# Reading an antibody's interface with a DUF3343 protein

The antibody Fv in this post covers a varied surface on a DUF3343 domain-containing protein from Actinomycetota: one side of a helix, the neighboring strands and loops, and the C-terminal tail.

Target sequence: MNESNCYVILFDSTHQALSGEKALKEGGIKHAVINTPREFSVDCGISLRVEPHLKDDAVSALDAGGVMHAGVEPYRSRWK

Starting design: VH: EVQLQQSGPELVRPGASMKISCKASGYTFTDYSINWVKQSHGKNLEWIGLIFPAQGFTSYNQKFKGKATLTVDKSSSTAYMELLSLTSEDSAVYYCARLDVLLLDPLDGDYWGQGTTLTVSS VL: QAVVTQESALTTSPGETVTLTCRSSTGAITDFNQANWVQEKPDHLFTGLIGGTSNRSPGVPARFSGSLIGDKAALTITGAQTEDEAIYFCALQLSFFTVFGGGTKLTVL

This is the structural model for those sequences.
């Protein structure tokens, strides 16, 4: 709890990551595009970061857009 | 220590192509994107594009689509930018940079190559 | 197309506090916009100062700080020194694109 302050949405491919970014943008979900943190073992080096209060909205936007992802993980961003 | 070492200055004729290299060291090359930046006379910086080395994904400034091509060689931790159909307007200093704009970590910081001067002259 | 606007030039004196600003044409800059500040000194010497709007890069003097002021990103130099005379660029990450501002020439007299 004290160690995480955001969520990282992980992907298995560049196409999934681009589709995810588009889905969040179209859904008005605030997000950032980041390099996948080293601690995650996924095939795609592109991930999306969202604030904790937007996690459920982000997942809903991905589901509505039919965007597959490789997980939504708590993460500690040093910016906050 | 993170370093980005670029290939040396080039003097080329109009219409030629040329490739600038950017060798990365001191970090895991595939963990960070590499950005390319043009600096024209008079100080202006223009972002050319970026490449994610792990998958080779690229994003380009529309102005440079068709002008610049970004690639990497993961085995040598080297990024490349090829510039096509050179004109005098391409004369500039070009930088590769690991800009921490995509993964914000207060201890990583931004790192810039030393620059590659390109002179296109008739 | 996003445009990032900075003051073209500012003048300050040693010991003074000066603030440089960075504005985006696409709207307010927030803590989710990854605003970076980069210093250019003579002979094309670029040094990253601030990443993530407020995070000072390793080895950067404590007199440099980044923040949000209203809708803008800001770089504040508290107690400017003569060696701080330089050009300062703001860079914003917007989706998969980075946009540089035009740079602020800071003169320290």
């Amino acid at each position: 709890m004290n160690e995480s302050n955001c969520y990282v949405i992980l992907f298995d491919s560049t196409h999934q990551a681009l589709s995810g970014e588009k889905a969040l943008k179209e859904g008005g979900i605030k997000h950032a595009v980041i390099n996948t943190p080293r601690e995650f073992s996924v095939d795609c080096g592109i991930s999306l970061r969202v604030e904790p209060h937007l996690k459920d909205d982000a997942v809903s936007a991905l589901d509505a857009g039919g965007v597959m992802h490789a997980g939504v993980e708590p993460y500690r961003s040093r910016w906050k | 220590e993170v370093q980005l070492q670029q290939s040396g200055p080039e003097l080329v004729r109009p219409g030629a192509s040329m490739k600038i290299s950017c060798k990365a060291s001191g970090y895991t090359f595939t963990d960070y994107s590499i950005n390319w930046v043009k600096q024209s006379h008079g100080k202006n910086l223009e972002w050319i594009g970026l490449i994610f080395p792990a998958q080779g994904f690229t994003s380009y400034n529309q102005k440079f689509k068709g002008k610049a091509t970004l690639t990497v060689d993961k085995s040598s931790s080297t990024a490349y930018m090829e510039l096509l159909s050179l004109t005098s307007e391409d004369s500039a200093v070009y930088y590769c940079a690991r800009l921490d704009v995509l993964l914000l970590d207060p201890l990583d910081g931004d790192y810039w190559g030393q620059g590659t001067t390109l002179t296109v002259s008739s | 197309q996003a445009v990032v606007t900075q003051e073209s030039a500012l003048t300050t004196s040693p010991g003074e506090t000066v603030t440089l600003t960075c504005r985006s044409s696409t709207g307010a800059i927030t803590d989710f916009n990854q605003a970076n500040w980069v210093q250019e000194k003579p002979d094309h010497l670029f040094t990253g100062l601030i990443g993530g709007t407020s995070n000072r890069s390793p080895g950067v003097p404590a007199r440099f700080s980044g923040s949000l002021i209203g809708d803008k990103a800001a770089l504040t130099i508290t107690g400017a020194q003569t060696e701080d005379e330089a050009i300062y660029f703001c860079a914003l990450q917007l989706s998969f694109f980075t946009v540089f501002g035009g740079g602020t020439k800071l003169t320290v007299l």

The structures are models, so every effect on binding is a prediction, with nothing measured. Numbering is sequential along each chain. Binder residues are labeled heavy or light, and each step is compared with the reference, the best design so far.

## Step 1: heavy D31->W, light S95->V

Heavy D31 rests against target R38, and light S95 hydrogen-bonds to target E21. Predicted affinity falls sharply, and no reliable pose emerges. Valine cannot replace serine's hydroxyl, and tryptophan removes a negative charge beside an arginine; either could matter.

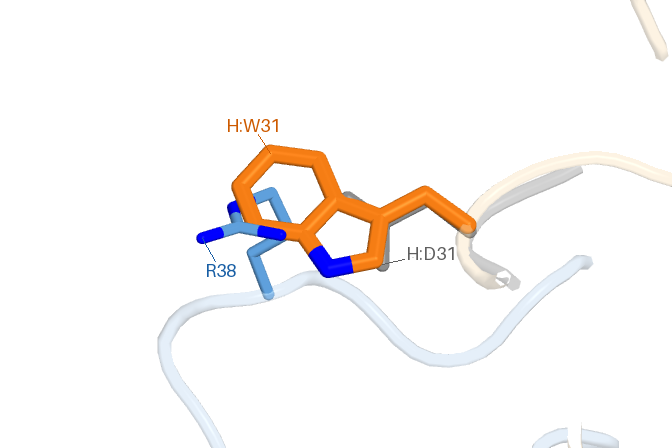
Heavy D31->W on the reference pose near target R38, with the old side chain gray, the new one orange and the target blue. These views use one predicted model apiece and draw its polar contacts as dashes; the text counts only contacts that most of the models share.

## Step 2: heavy P106->K, light D31->E

Heavy P106 lies against target R78 and W79, while light D31 grazes target K80. The pair is predicted to impair binding. The pose is uncertain, but lysine may sit poorly beside an arginine.

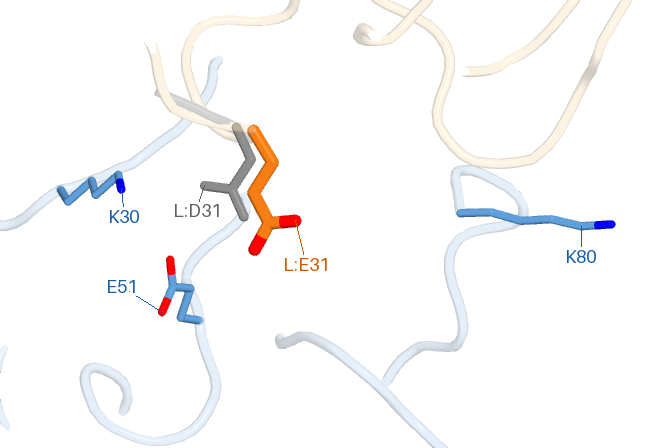
Light D31->E with target K30, E51 and K80.

## Step 3: heavy F57->L, heavy P106->Y

Heavy F57 covers target T14, L18 and I46, and heavy P106 again gives up its place by the tail. Predicted affinity falls, with no dependable pose. A smaller side chain on the hydrophobic patch or a loop loosened by losing proline could be responsible.

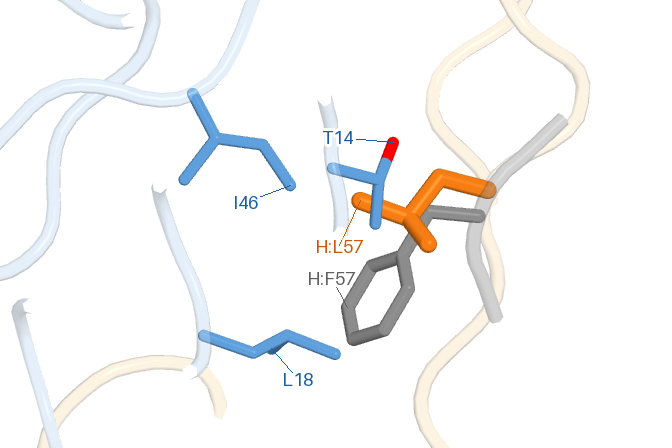
Heavy F57->L on the reference pose, with target T14, L18 and I46.

## Step 4: heavy F52->W, light F96->Y

Heavy F52 touches target N35 and I46; light F96 nestles among target L18, E21, V33 and I46. These mutations are predicted to impair binding severely. The model finds no convincing pose, perhaps because these sites have little room for larger, more polar rings.

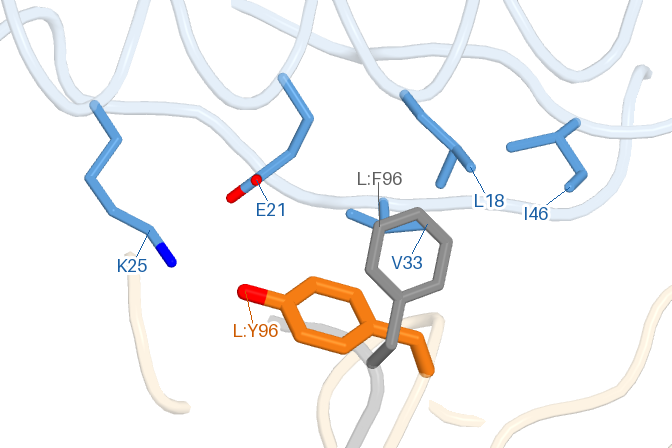
Light F96->Y on the reference pose, with target L18, E21, V33 and I46.

## Step 5: heavy Y32->E, light G52->F

Heavy Y32 just brushes target N35, as light G52 does target W79. Predicted affinity is essentially unchanged, so the reference stays. The glutamate hydrogen-bonds to N35, and the phenylalanine and light D31 both meet W79, yet these contacts bring no net benefit.

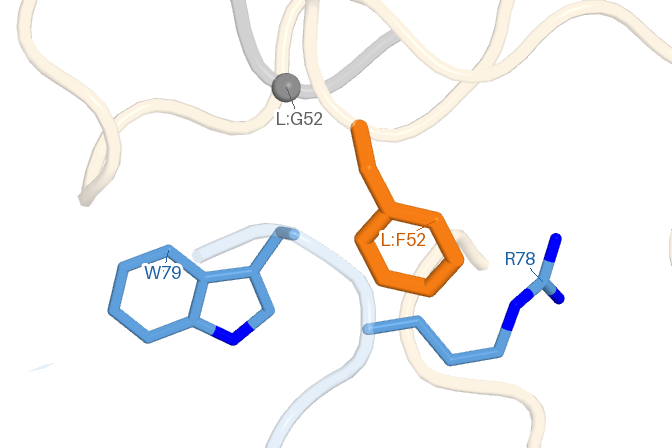
Light G52->F beside target R78 and W79.

## Step 6: heavy Q55->R, heavy D105->Q

Heavy Q55 hydrogen-bonds to the backbone of target D43 and G45, and heavy D105 forms a salt bridge with target R78. Predicted affinity drops steeply. No trustworthy pose results, though glutamine cannot keep that salt bridge and arginine may overshoot the backbone site.

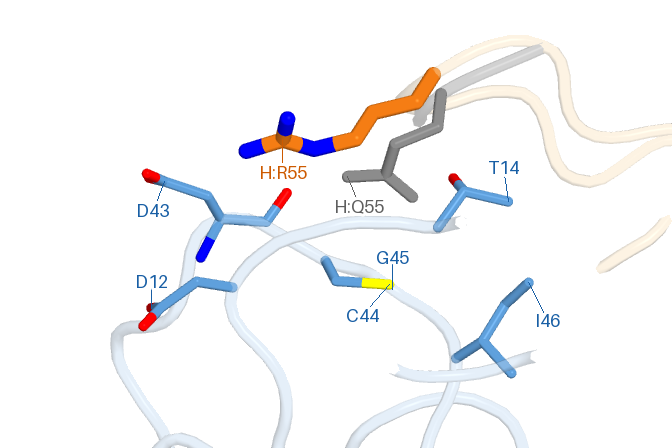
Heavy Q55->R on the reference pose, near target D43, C44 and G45.

## Step 7: heavy A54->R, heavy V101->I

Neither original residue touches the target consistently. Together, the mutations are predicted to improve binding, and both enter the reference. Heavy R54 hydrogen-bonds to the backbone of target V42 and leans on G45, while heavy I101 makes no lasting contact. Arginine's reach is the likelier explanation, though it is not tested alone.

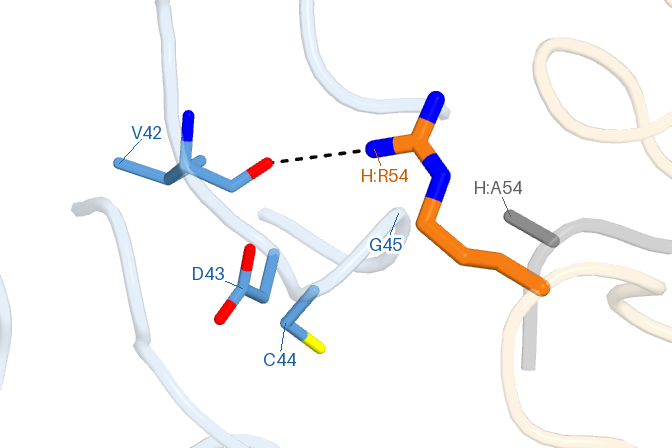
Heavy A54->R beside target V42, D43, C44 and G45.

## Step 8: heavy S33->Y, light N55->G

Heavy S33 sits at the edge of target N35. Light N55 rests on target W79 and hydrogen-bonds to its backbone. A large fall in affinity is predicted, and the pose is unresolved. Tyrosine may crowd N35, while glycine gives up the side chain holding W79.

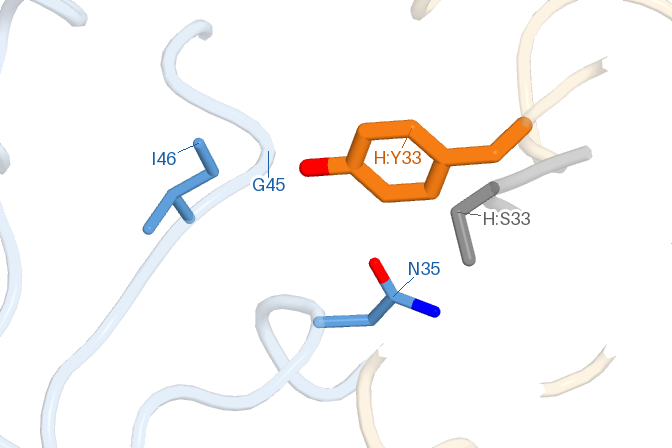
Heavy S33->Y near target N35, G45 and I46.

## Step 9: light F32->T, light S95->V

Light F32 spreads across target K30, H31, A32, R49 and E51, and light S95 bonds to target E21. Predicted affinity plunges, leaving no reliable pose. Threonine probably covers too little surface. Both variants carrying light S95->V fare badly, which casts suspicion on it without isolating it.

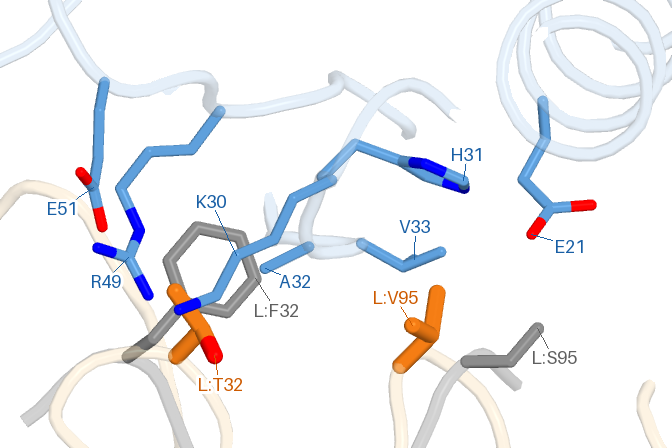
Light F32->T and S95->V on the reference pose, with target E21, K30, H31, A32 and R49.

## Step 10: light F32->L, light F96->M

Light F32 occupies its broad site around target K30 and R49, and light F96 the patch around target L18 and V33. The swaps are predicted to impair binding. The pose shifts: leucine reaches only target G28 and K30, and methionine keeps only L18 and I46. Flat rings seem to fill these sites better than flexible chains.

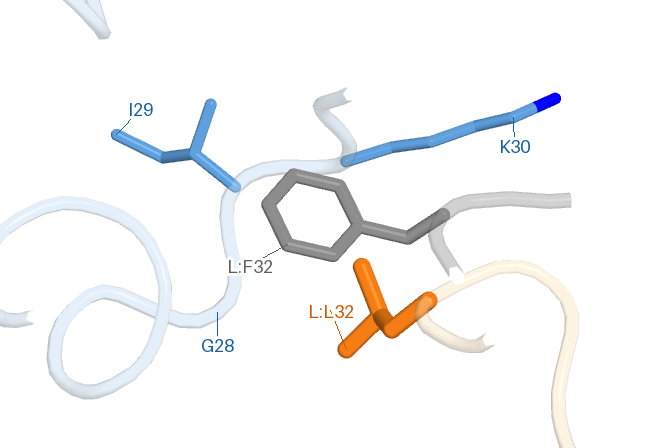
Light F32->L near target G28, I29 and K30, with the old binder laid onto the new pose.

## Step 11: heavy L102->I, light Q34->R

Heavy L102 touches target I34 and pairs backbone to backbone with N35; light Q34 skims target R49 and W79. Predicted affinity falls. Arginine reaches W79 and the backbone of target V33, but isoleucine lies against N35 without the backbone pairing. Its branching close to the main chain may disturb the loop.

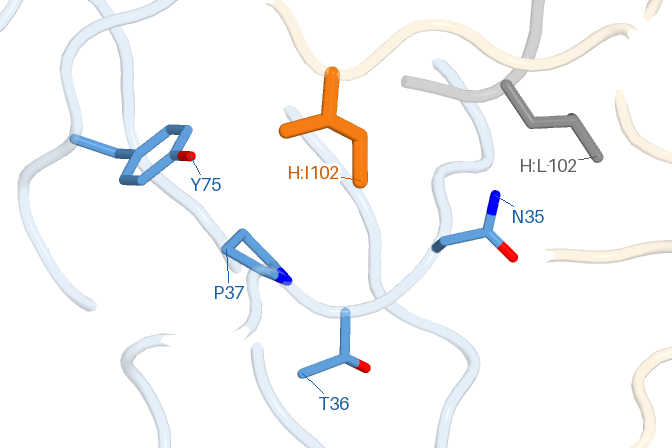
Heavy L102->I near target N35, T36 and P37, with the old binder laid onto the new pose.

## Step 12: light N33->D, light N55->G

Light N33 has no regular target partner, whereas light N55 holds target W79. This combination is predicted to improve binding greatly and becomes the reference. Light D33 forms a salt bridge with target K30, and light T30 and Q34 gain hydrogen bonds to target K30 and R49, respectively. Since the glycine hardly reaches W79, the new charge probably drives the gain. Heavy S33->Y now looks the likelier problem in step 8.

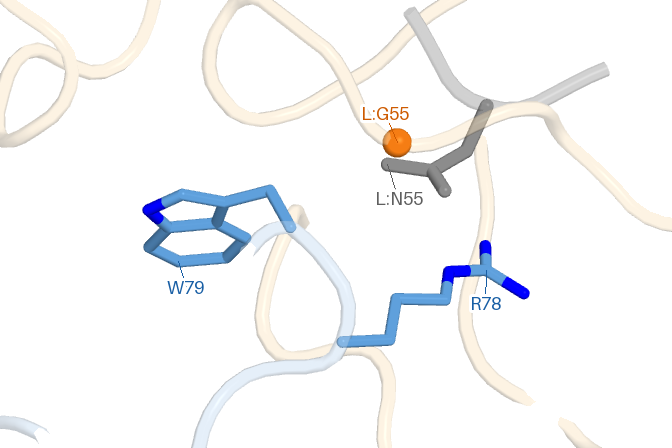
Light N55->G beside target R78 and W79.

## Step 13: heavy D108->P, light G51->R

Heavy D108 has no steady target contact, and light G51, in the framework, grazes target W79. Predicted affinity falls heavily. Neither replacement adds a contact, and light Q34 loses its bond to target R49. The contacts explain little; proline or the bulky arginine may distort the binder itself.

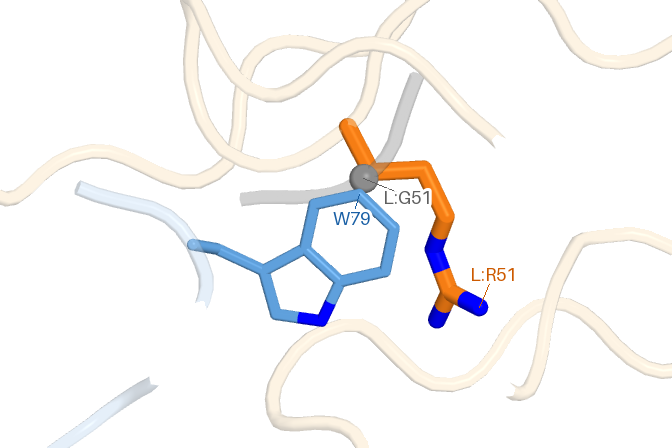
Light G51->R near target W79.

## Step 14: heavy D110->T, light A35->V

Both residues lack stable contact with the target. Predicted affinity rises, and the two mutations are carried forward. The replacements make no steady contact either, but heavy Y32 settles against target N35, and heavy L102 leaves target I34 to pair with the backbone of R78. The effect looks indirect, perhaps through loop shape.

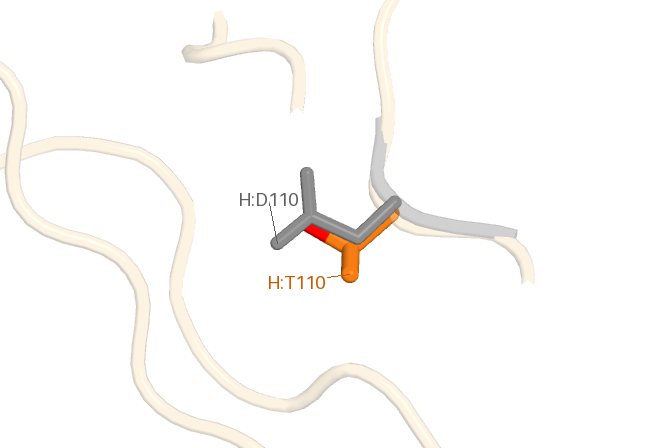
Heavy D110->T, with no target residue close enough to be drawn.

## Step 15: heavy F57->N, light D31->N

Heavy F57 covers target T14, L18 and I46. Light D31 now touches target K80 and bonds through its backbone to W79. The changes are predicted to impair binding. Heavy N57 loses L18, and light N31 only brushes W79. As in step 3, the hydrophobic patch may need the full ring.

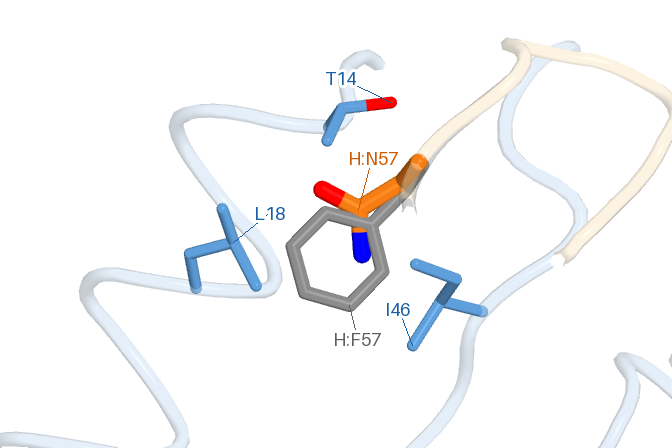
Heavy F57->N with target T14, L18 and I46.

## Step 16: light F32->Y, light S54->K

Light F32 lies across target K30 to A32 and R49 to E51; light S54 skims target W79. Here predicted affinity falls a long way. Tyrosine hydrogen-bonds to target K80 but loses the K30 to A32 stretch, and heavy L102 lets go of target R78. The hydroxyl may pull the ring out of place, though the lysine, still only grazing W79, could share the blame.

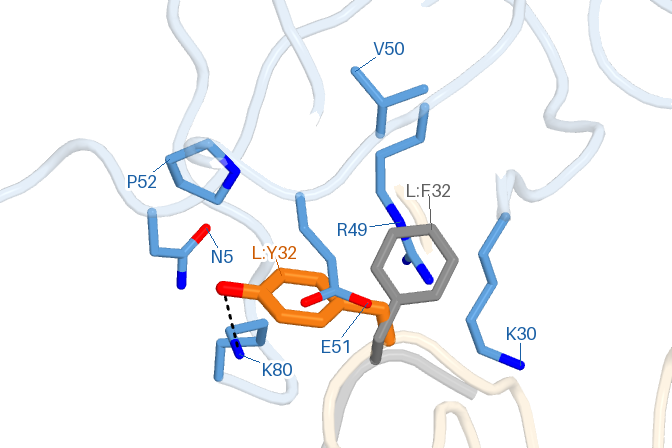
Light F32->Y with target K30, R49, E51 and K80.

## Step 17: light T30->F, light D33->N

Both original residues engage target K30, light T30 by a hydrogen bond and light D33 by a salt bridge. Replacing them is predicted to impair binding greatly. Phenylalanine merely rests on K30, and asparagine lies against target R49. Losing both polar links plausibly explains the drop, consistent with step 12.

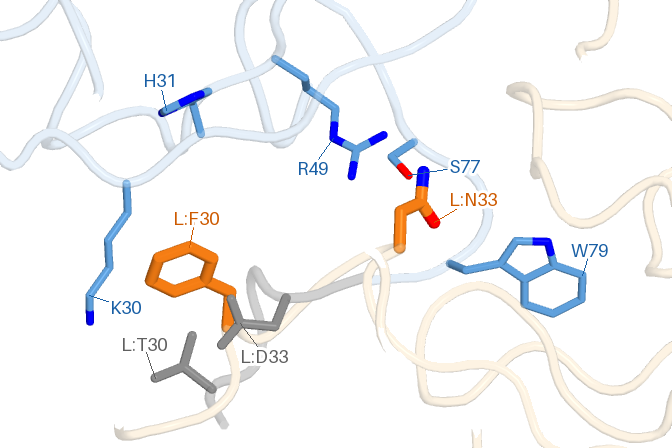
Light D33->N and T30->F near target K30, H31 and R49, with the old binder laid onto the new pose.

## Step 18: heavy L102->R, light D33->E

Heavy L102 lies against target R78 and pairs with its backbone, while light D33 bridges to target K30. Predicted affinity falls markedly. Glutamate keeps the salt bridge, but arginine trades R78 for the backbone of target T36 and comes close to R38. Repulsion is a likely cause, and light D31 also ends up near the like-charged target E51.

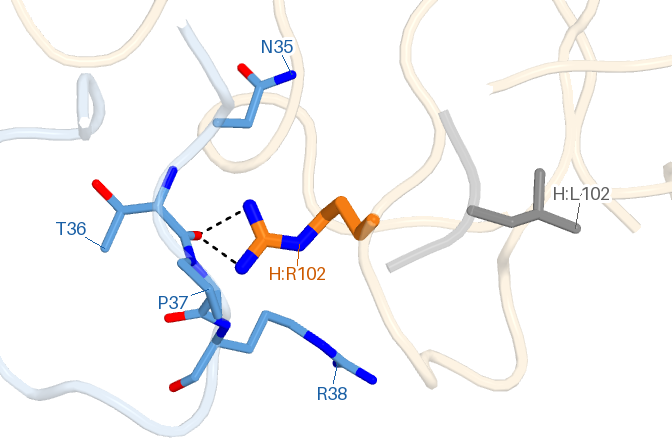
Heavy L102->R near target N35, T36 and R38, with the old binder laid onto the new pose.

## What this target wants from a binder

The best design is the reference from step 14, predicted to bind far better than the start. It carries heavy A54->R, V101->I and D110->T, and light N33->D, A35->V and N55->G.

Final design: VH: EVQLQQSGPELVRPGASMKISCKASGYTFTDYSINWVKQSHGKNLEWIGLIFPRQGFTSYNQKFKGKATLTVDKSSSTAYMELLSLTSEDSAVYYCARLDILLLDPLDGTYWGQGTTLTVSS VL: QAVVTQESALTTSPGETVTLTCRSSTGAITDFDQVNWVQEKPDHLFTGLIGGTSGRSPGVPARFSGSLIGDKAALTITGAQTEDEAIYFCALQLSFFTVFGGGTKLTVL

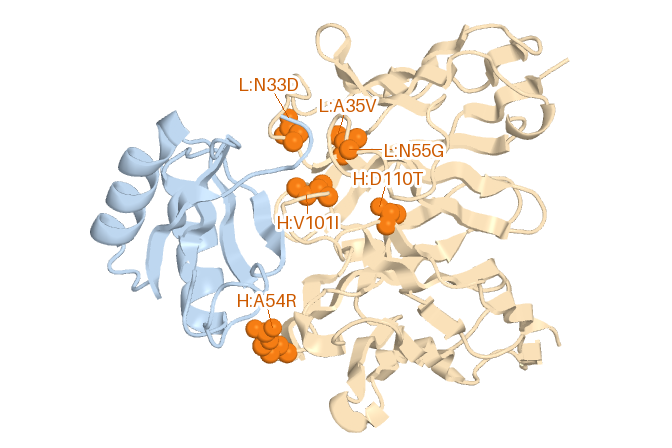
The final complex, with the target pale blue, the binder pale orange and the mutated side chains as orange spheres.

Because mutations come in pairs, single-position preferences are inferences. The predictions favor phenylalanine at heavy 57 and light 96 over the target's L18 and I46 patch, with heavy F52 alongside. They also favor it at light 32, spanning target K30 to A32 and R49 to E51.

Around these rings, the models prefer matched polar partners: light D33 and T30 for target K30, light S95 for target E21, and heavy R54 and Q55 for the target's V42 to G45 loop. Heavy L102 to L104 follow the target's tail through packing and backbone hydrogen bonds, while heavy D105 finishes in a salt bridge with target R38.

The predictions argue against shrinking the phenylalanines or making them polar, adding bulk at heavy 33, placing positive charge near target R38, and stripping target K30 of its polar partners.